# Refining a Nanobody Against a Bacterial DUF1877 Family Protein

## The starting design

The target was a DUF1877 family protein from bacteria, and the binder was a nanobody. Both are numbered sequentially along the chains shown.

Target sequence: MKILLDLDKMWDALHFVLTGVGSSEPIKNNPLSEAVVGLVPIEDVEEYLAYTEKSRVKDIVLALEHFDIEKAMENFSMEECQKADLYPDIWDYEEEADEIKEELMDCFQNLKDFYKKIVEANGNVLVTIC

Starting nanobody: EVQLVESGGGLVQAGESLRLSCAASGSLATFHTVGWYRQPPGKQREGVAAIDRDGEIYYAESVKGRFAISKANAKNTVYLQMNSLRPEDTAVYYCKVRSFPAKYWGQGTQVTVSS

Every structure and outcome below came from computer modelling of the complex; none was measured in a laboratory.

In the starting model, CDR3 met an acidic stretch of the target: K96, R98 and K103 formed salt bridges with the target's D85, and the first two also reached D89. Beside them, F100 packed on W11, S23, S24, Y48 and I129. In CDR1, H32 and T33 lay against Y87. In CDR2, Y58 packed on I90 and Y93, while D52, D54 and E56 paired with K9. The framework contributed backbone hydrogen bonds from G47 to D92 and from A49 to Y93, and a salt bridge from K64 to E95.

Each trial altered the reference, the best design so far. A variant became the new reference only if it was predicted to be better.

## Trial 1: Y58I and R98K

Y58I in CDR2 and R98K in CDR3 were together predicted to be harmful, so the starting design remained the reference. Y58 had packed on the target's I90 and Y93; R98 had bridged D85 and D89 and packed on L86 and Y87. The variant could not be placed reliably, so its new contacts are unknown. Isoleucine lacks tyrosine's aromatic ring, a plausible part of the loss, but lysine kept the positive charge, and the two effects cannot be separated.

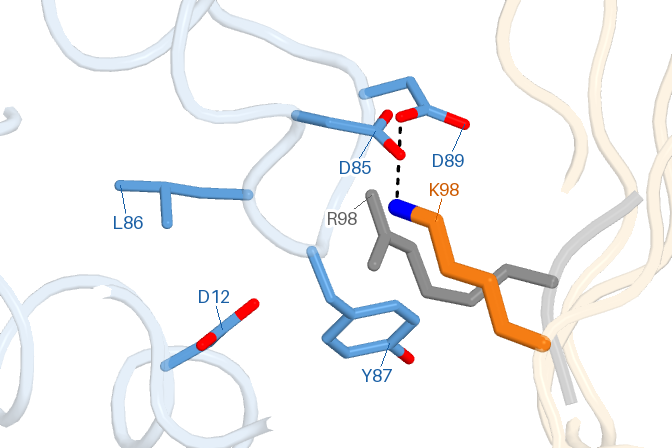
R98K near the target's D12, D85, L86, Y87 and D89, with the old side chain gray, the new one orange and the target's residues blue. Here and below, any dashes link polar atoms that lie close in one sampled model; some don't hold up in repeat predictions, and the text doesn't count them.

## Trial 2: T30G and F100Y

The pair T30G in CDR1 and F100Y in CDR3 was predicted to be strongly helpful and became the reference. Residue 30 had no steady target contact before or after. Y100 stayed on W11 and I129, also packed on Y87, and gained hydrogen bonds to the side chain of S23 and the backbone of S24. Tyrosine keeps the aromatic ring and adds a polar hydroxyl, which probably suited this mixed pocket. A contribution from T30G cannot be excluded.

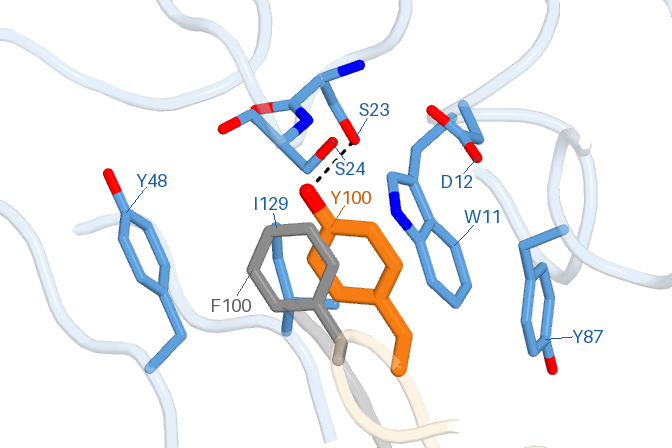
F100Y beside the target's W11, D12, S23, S24, Y48, Y87 and I129.

## Trial 3: R53K and Y100F

Changing R53 in CDR2 to lysine and Y100 back to phenylalanine was predicted to be harmful; the reference stood. R53 had formed a salt bridge with the target's D8 and hydrogen bonds to the backbone of D8 and C130. K53 kept the salt bridge and touched Y87, but lost those hydrogen bonds. F100 still packed on W11 and I129, without hydrogen bonds to S23 or S24. Lost polar contacts at both positions may explain the decline.

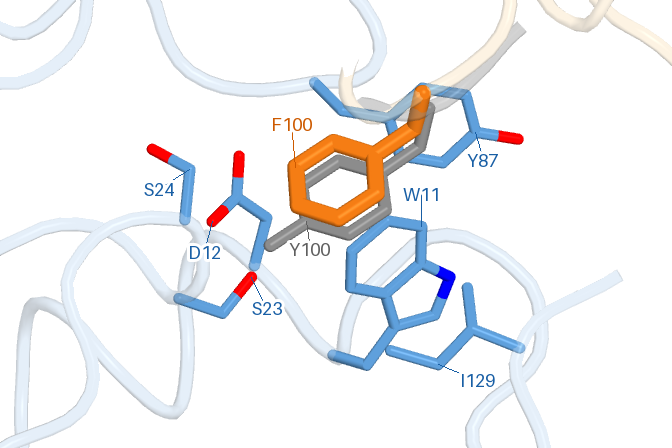
Y100F beside the target's W11, D12, S23, S24, Y87 and I129.

## Trial 4: R98E and Y100F

With R98E and Y100F, both in CDR3, the prediction was strongly harmful, and the reference was kept. R98 had bridged D85 and D89; E98 instead sat near D85 with the same negative charge. The whole binder shifted. F100 found a greasier setting, including V37 and Y48, but T33 lost its contacts with P88, and G47 its backbone hydrogen bond to D92. Repulsion between E98 and D85 is a likely contributor, though Y100F changed too.

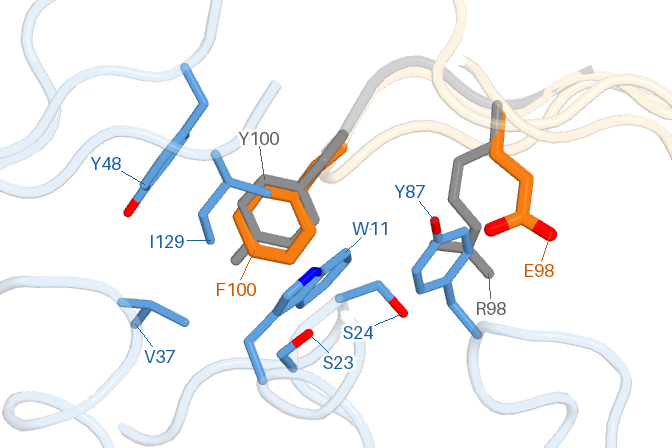
R98E and Y100F, with the old binder laid onto the new pose, near the target's W11, S23, S24, V37, Y48, Y87 and I129.

## Trial 5: A29S and Y100F

A29S in CDR1, combined with Y100F, was predicted to be harmful, leaving the reference in place. Neither A29 nor S29 made a steady target contact. F100 kept W11, S24 and I129 but not the hydrogen bonds that Y100 had made, and T33 lost its own to the backbone of P88. The missing hydroxyl at position 100 is the more visible explanation, but A29S was never tested alone.

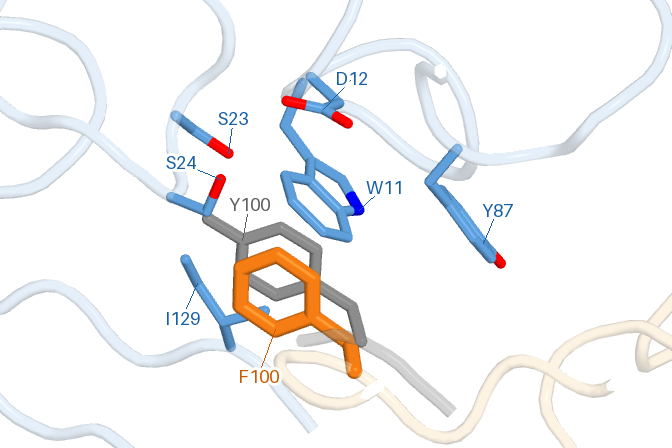
Y100F beside the target's W11, D12, S23, S24, Y87 and I129.

## Trial 6: K96E and R98K

K96E and R98K, two CDR3 substitutions, were predicted to be strongly harmful together; the reference did not change. K96 and R98 had both bridged the target's D85 and D89. No reliable placement emerged for the variant. Glutamate at 96 would bring negative charge to an already acidic patch, which probably hurt, whereas R98K preserved the charge at its position.

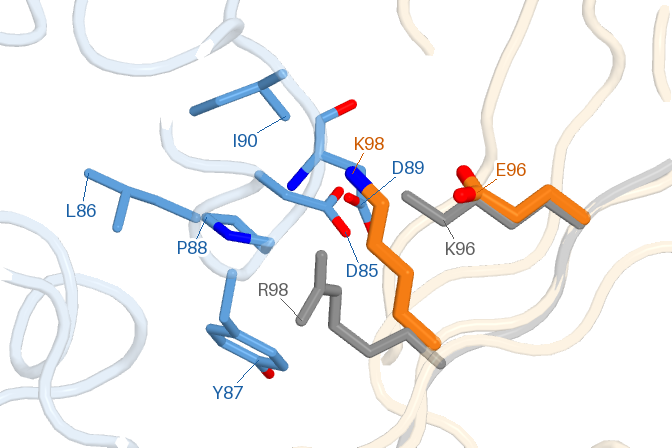
K96E and R98K, laid onto the earlier design's pose, near the target's D85, L86, Y87, P88, D89 and I90.

## Trial 7: T33R and R98P

T33R in CDR1 and R98P in CDR3 were predicted to be strongly harmful, and the reference carried on. T33, a small polar residue, had packed on P88 and hydrogen-bonded to its backbone. R98 had held D85 and D89. The variant's position was uncertain, but proline has no charge with which to replace arginine's salt bridges, a probable cause of loss. Arginine's bulk at 33 may also have mattered.

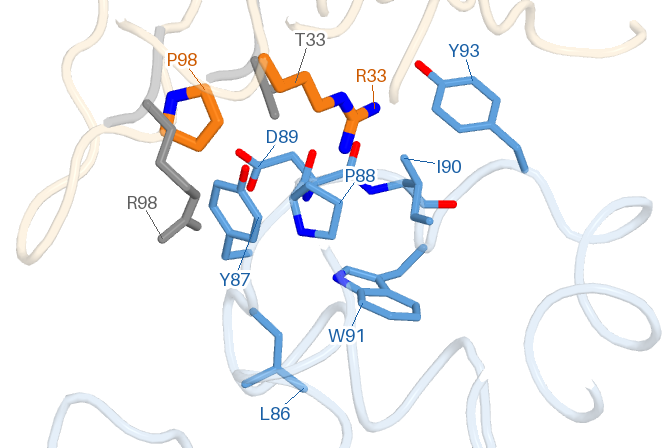
T33R and R98P, laid onto the earlier design's pose, near the target's L86, Y87, P88, D89, I90, W91 and Y93.

## Trial 8: Y59W and R98K

Y59W in CDR2, paired with R98K, was predicted to be strongly harmful, so the reference was retained. Y59 had made only glancing contact with the target's Y93 and E95, while R98 was central to the acidic patch. The model did not settle on a pose. Since K98 would still be positive and Y59 contributed little directly, the contacts do not explain so large a drop.

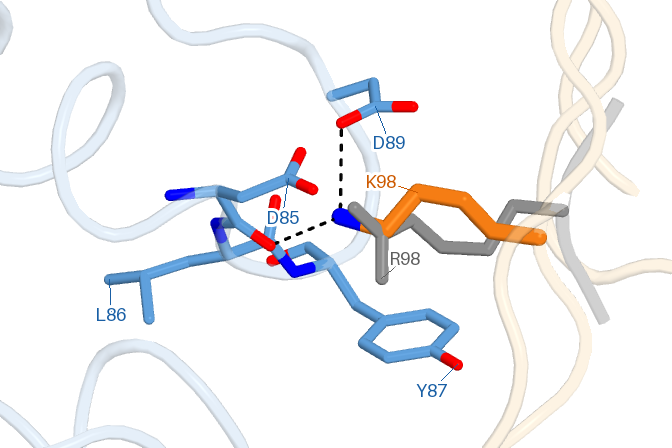
R98K near the target's D85, L86, Y87 and D89.

## Trial 9: R53N and Y100K

R53N in CDR2 and Y100K in CDR3 were predicted to be strongly harmful, and the reference survived. R53 had bridged D8, and Y100 had packed on W11, Y87 and I129. The variant had no dependable pose. Asparagine is uncharged and lysine has no aromatic ring, so both substitutions plausibly removed useful chemistry.

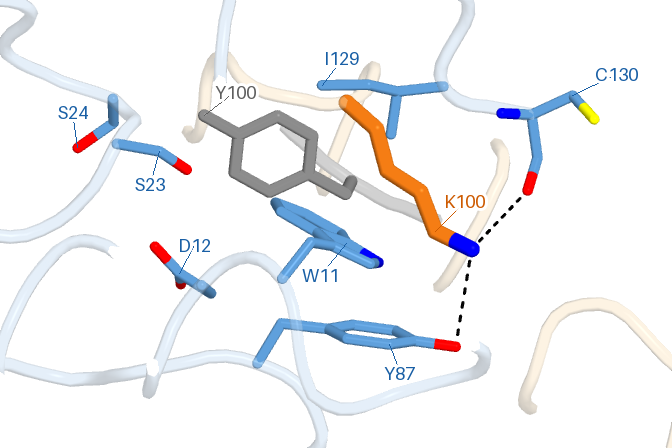
Y100K near the target's W11, D12, S23, S24, Y87, I129 and C130.

## Trial 10: D52A and Y58A

Trimming D52 and Y58, both in CDR2, to alanine was predicted to be strongly harmful; the reference stayed. D52 had formed a salt bridge with the target's K9. Y58 had hydrogen-bonded to K9 and packed on I90, Y93 and E96. Although the variant's pose was unclear, alanine offers neither the charge nor the aromatic surface, a reasonable explanation for the joint loss.

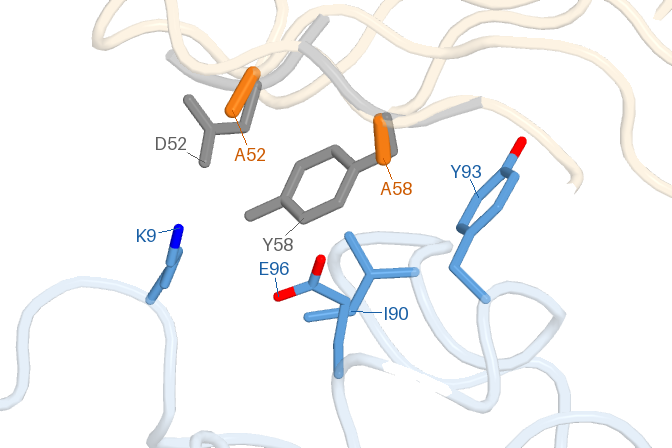
D52A and Y58A, laid onto the earlier design's pose, near the target's K9, I90, Y93 and E96.

## Trial 11: Y58I and Y100F

Y58I in CDR2 and Y100F in CDR3 were predicted to be strongly harmful as a pair, with no change to the reference. Y58 had joined K9, I90, Y93 and E96, while Y100 had combined packing with hydrogen bonds to S23 and S24. The new contacts could not be resolved. Each substitution removed a tyrosine hydroxyl, and Y58I an aromatic ring as well, which may account for the loss.

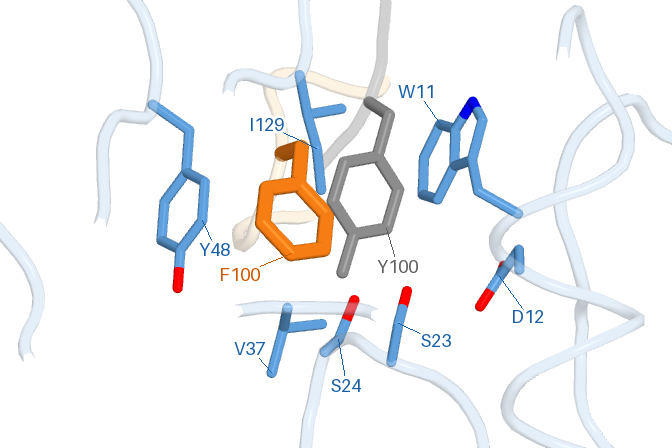
Y100F near the target's W11, D12, S23, S24, V37, Y48 and I129.

## Trial 12: E56K and I57L

E56K and I57L, neighbors in CDR2, were predicted to be strongly helpful and became the new reference, with G30 and Y100 retained. E56 had paired with the target's K9 but sat near the like-charged E96 and E99. K56 gave up K9 and formed salt bridges with both glutamates. Residue 57 made no steady contact in either form. Replacing repulsion with attraction is the likeliest reason, although I57L was not isolated.

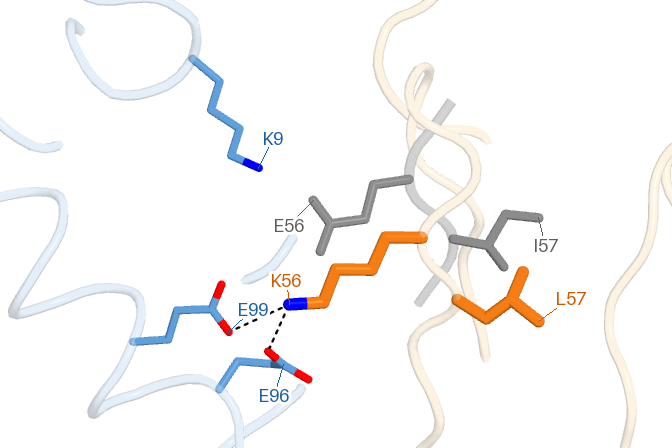
E56K and I57L near the target's K9, E96 and E99.

## Trial 13: Y58H and S99D

Y58H in CDR2 and S99D in CDR3 were predicted to be harmful, and the reference held. H58 kept the packing on I90, Y93 and E96 and even gained a hydrogen bond to E96. S99 had only brushed Y87, and D99 made no steady contact. Elsewhere, H32 lost a hydrogen bond to Y87. An added negative charge beside R98, in a loop facing acidic residues, may have been unfavorable, but the contacts leave this uncertain.

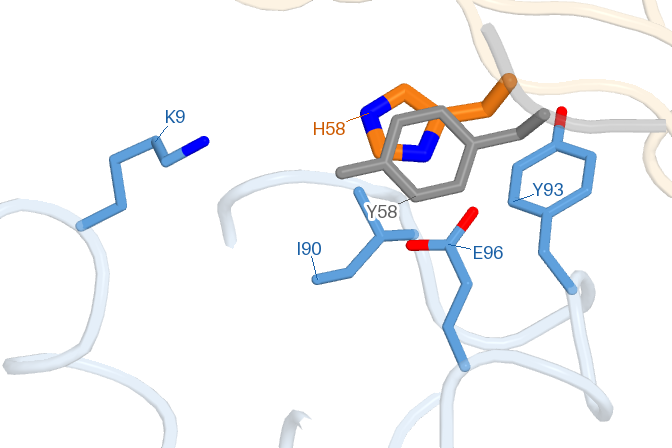
Y58H near the target's K9, I90, Y93 and E96.

## Trial 14: S99L and Y100F

S99L and Y100F, adjacent in CDR3, were predicted to be harmful, so the reference was unchanged. S99's light touch on Y87 disappeared with leucine. In this reference, Y100 packed on W11, Y48 and I129 without a modelled hydrogen bond; F100 packed on W11, Y87 and I129. R53 and D54 gained polar contacts, while H32 lost one. These mixed changes do not clearly explain the result.

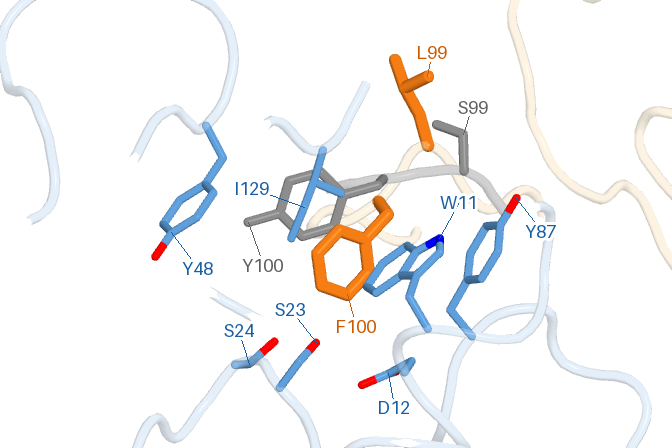
S99L and Y100F near the target's W11, D12, S23, S24, Y48, Y87 and I129.

## Trial 15: T33I and R53Y

T33I in CDR1 and R53Y in CDR2 were predicted to be harmful, and the reference remained. T33 had hydrogen-bonded to the backbone of P88; I33 merely grazed P88, D89 and I90. R53 had little contact here, and Y53 had none that was steady. R98 also lost its salt bridge with D85. Isoleucine's side chain cannot form hydrogen bonds, which probably contributed.

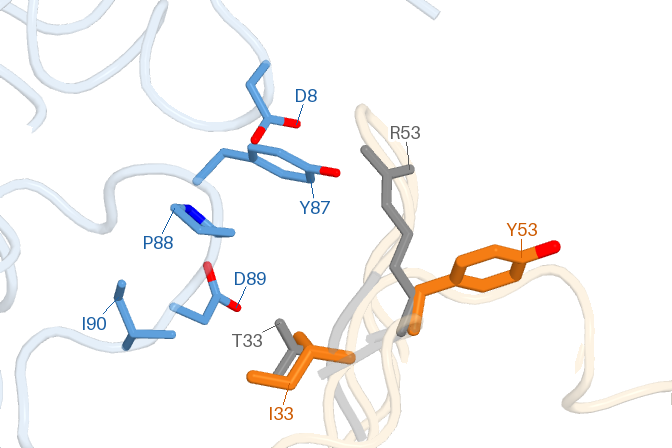
T33I and R53Y near the target's D8, Y87, P88, D89 and I90.

## Trial 16: L28I and S99G

L28I in CDR1 and S99G in CDR3 were predicted to be helpful, and the variant became the reference. Residue 28 had no steady contact before or after, and G99 touched Y87 as lightly as S99 had. R98 gained a hydrogen bond to the backbone of L86, while H32 lost one to Y87 and D52 its salt bridge with K9. The contacts explain little of the gain, and neither substitution can claim it.

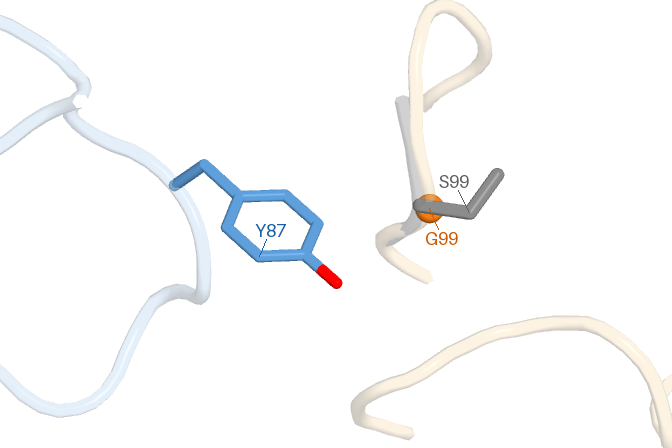
S99G beside the target's Y87.

## Trial 17: A50R and K96Y

A50R in CDR2 and K96Y in CDR3 were predicted to be strongly harmful, and the reference was not replaced. A50 had packed on the target's Y93, and K96 had bridged D85 and D89. The variant found no trustworthy placement. Arginine is much larger than alanine, and tyrosine lacks lysine's positive charge; either change could have disrupted the fit.

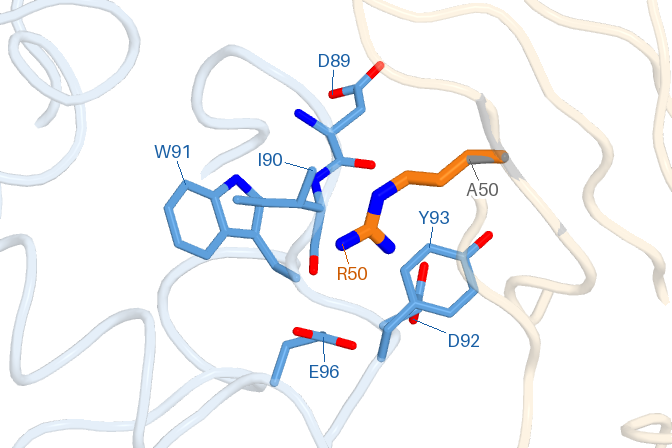
A50R, laid onto the earlier design's pose, near the target's D89, I90, W91, D92, Y93 and E96.

## The final design

The best design was the variant from trial 16, carrying L28I, T30G, E56K, I57L, S99G and F100Y. It was predicted to be far better than the starting design, with a confidently modelled interface. Whether it binds in reality is unknown.

Final nanobody: EVQLVESGGGLVQAGESLRLSCAASGSIAGFHTVGWYRQPPGKQREGVAAIDRDGKLYYAESVKGRFAISKANAKNTVYLQMNSLRPEDTAVYYCKVRGYPAKYWGQGTQVTVSS

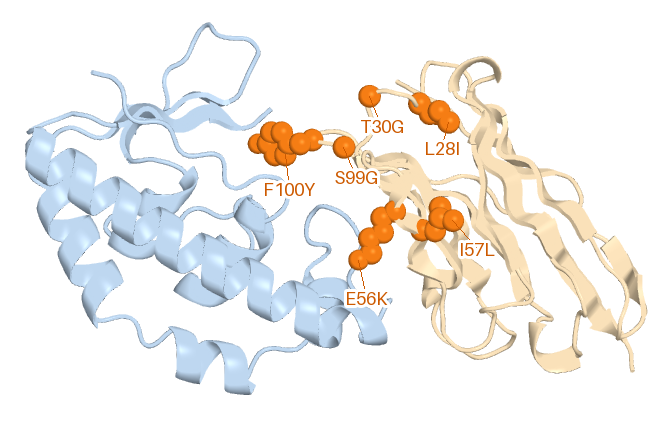
The whole final complex, with the target pale blue, the binder pale orange and the side chains that differ from the start shown as orange spheres.

## What this target wants from a binder

The predictions favor positive charge facing the target's acidic surface. K96, R98 and K103 serve D85, with K96 and R98 also reaching D89; K56 serves E96 and E99, and K64 serves E95. At 98, arginine appears preferable even to lysine, though lysine was tried only alongside other substitutions. Acidic side chains near these residues are best avoided.

Position 100 favors tyrosine, which packs on W11 and I129. Phenylalanine fared worse in every pairing, and lysine did too. A hydroxyl seems useful there, although its hydrogen bonds were not modelled in every reference. Position 58 also favors tyrosine against I90 and Y93: isoleucine, alanine and histidine all appeared in harmful pairs.

Smaller residues suit other places: threonine at 33, near P88, and alanine at 50, against Y93. Glycine was carried forward at 99, where aspartate and leucine belonged to harmful pairs. Arginine at 53 can reach D8, and none of its replacements appeared in a helpful pair. Because substitutions were made in pairs, these preferences are best read as modelled tendencies, not as proven effects of single residues.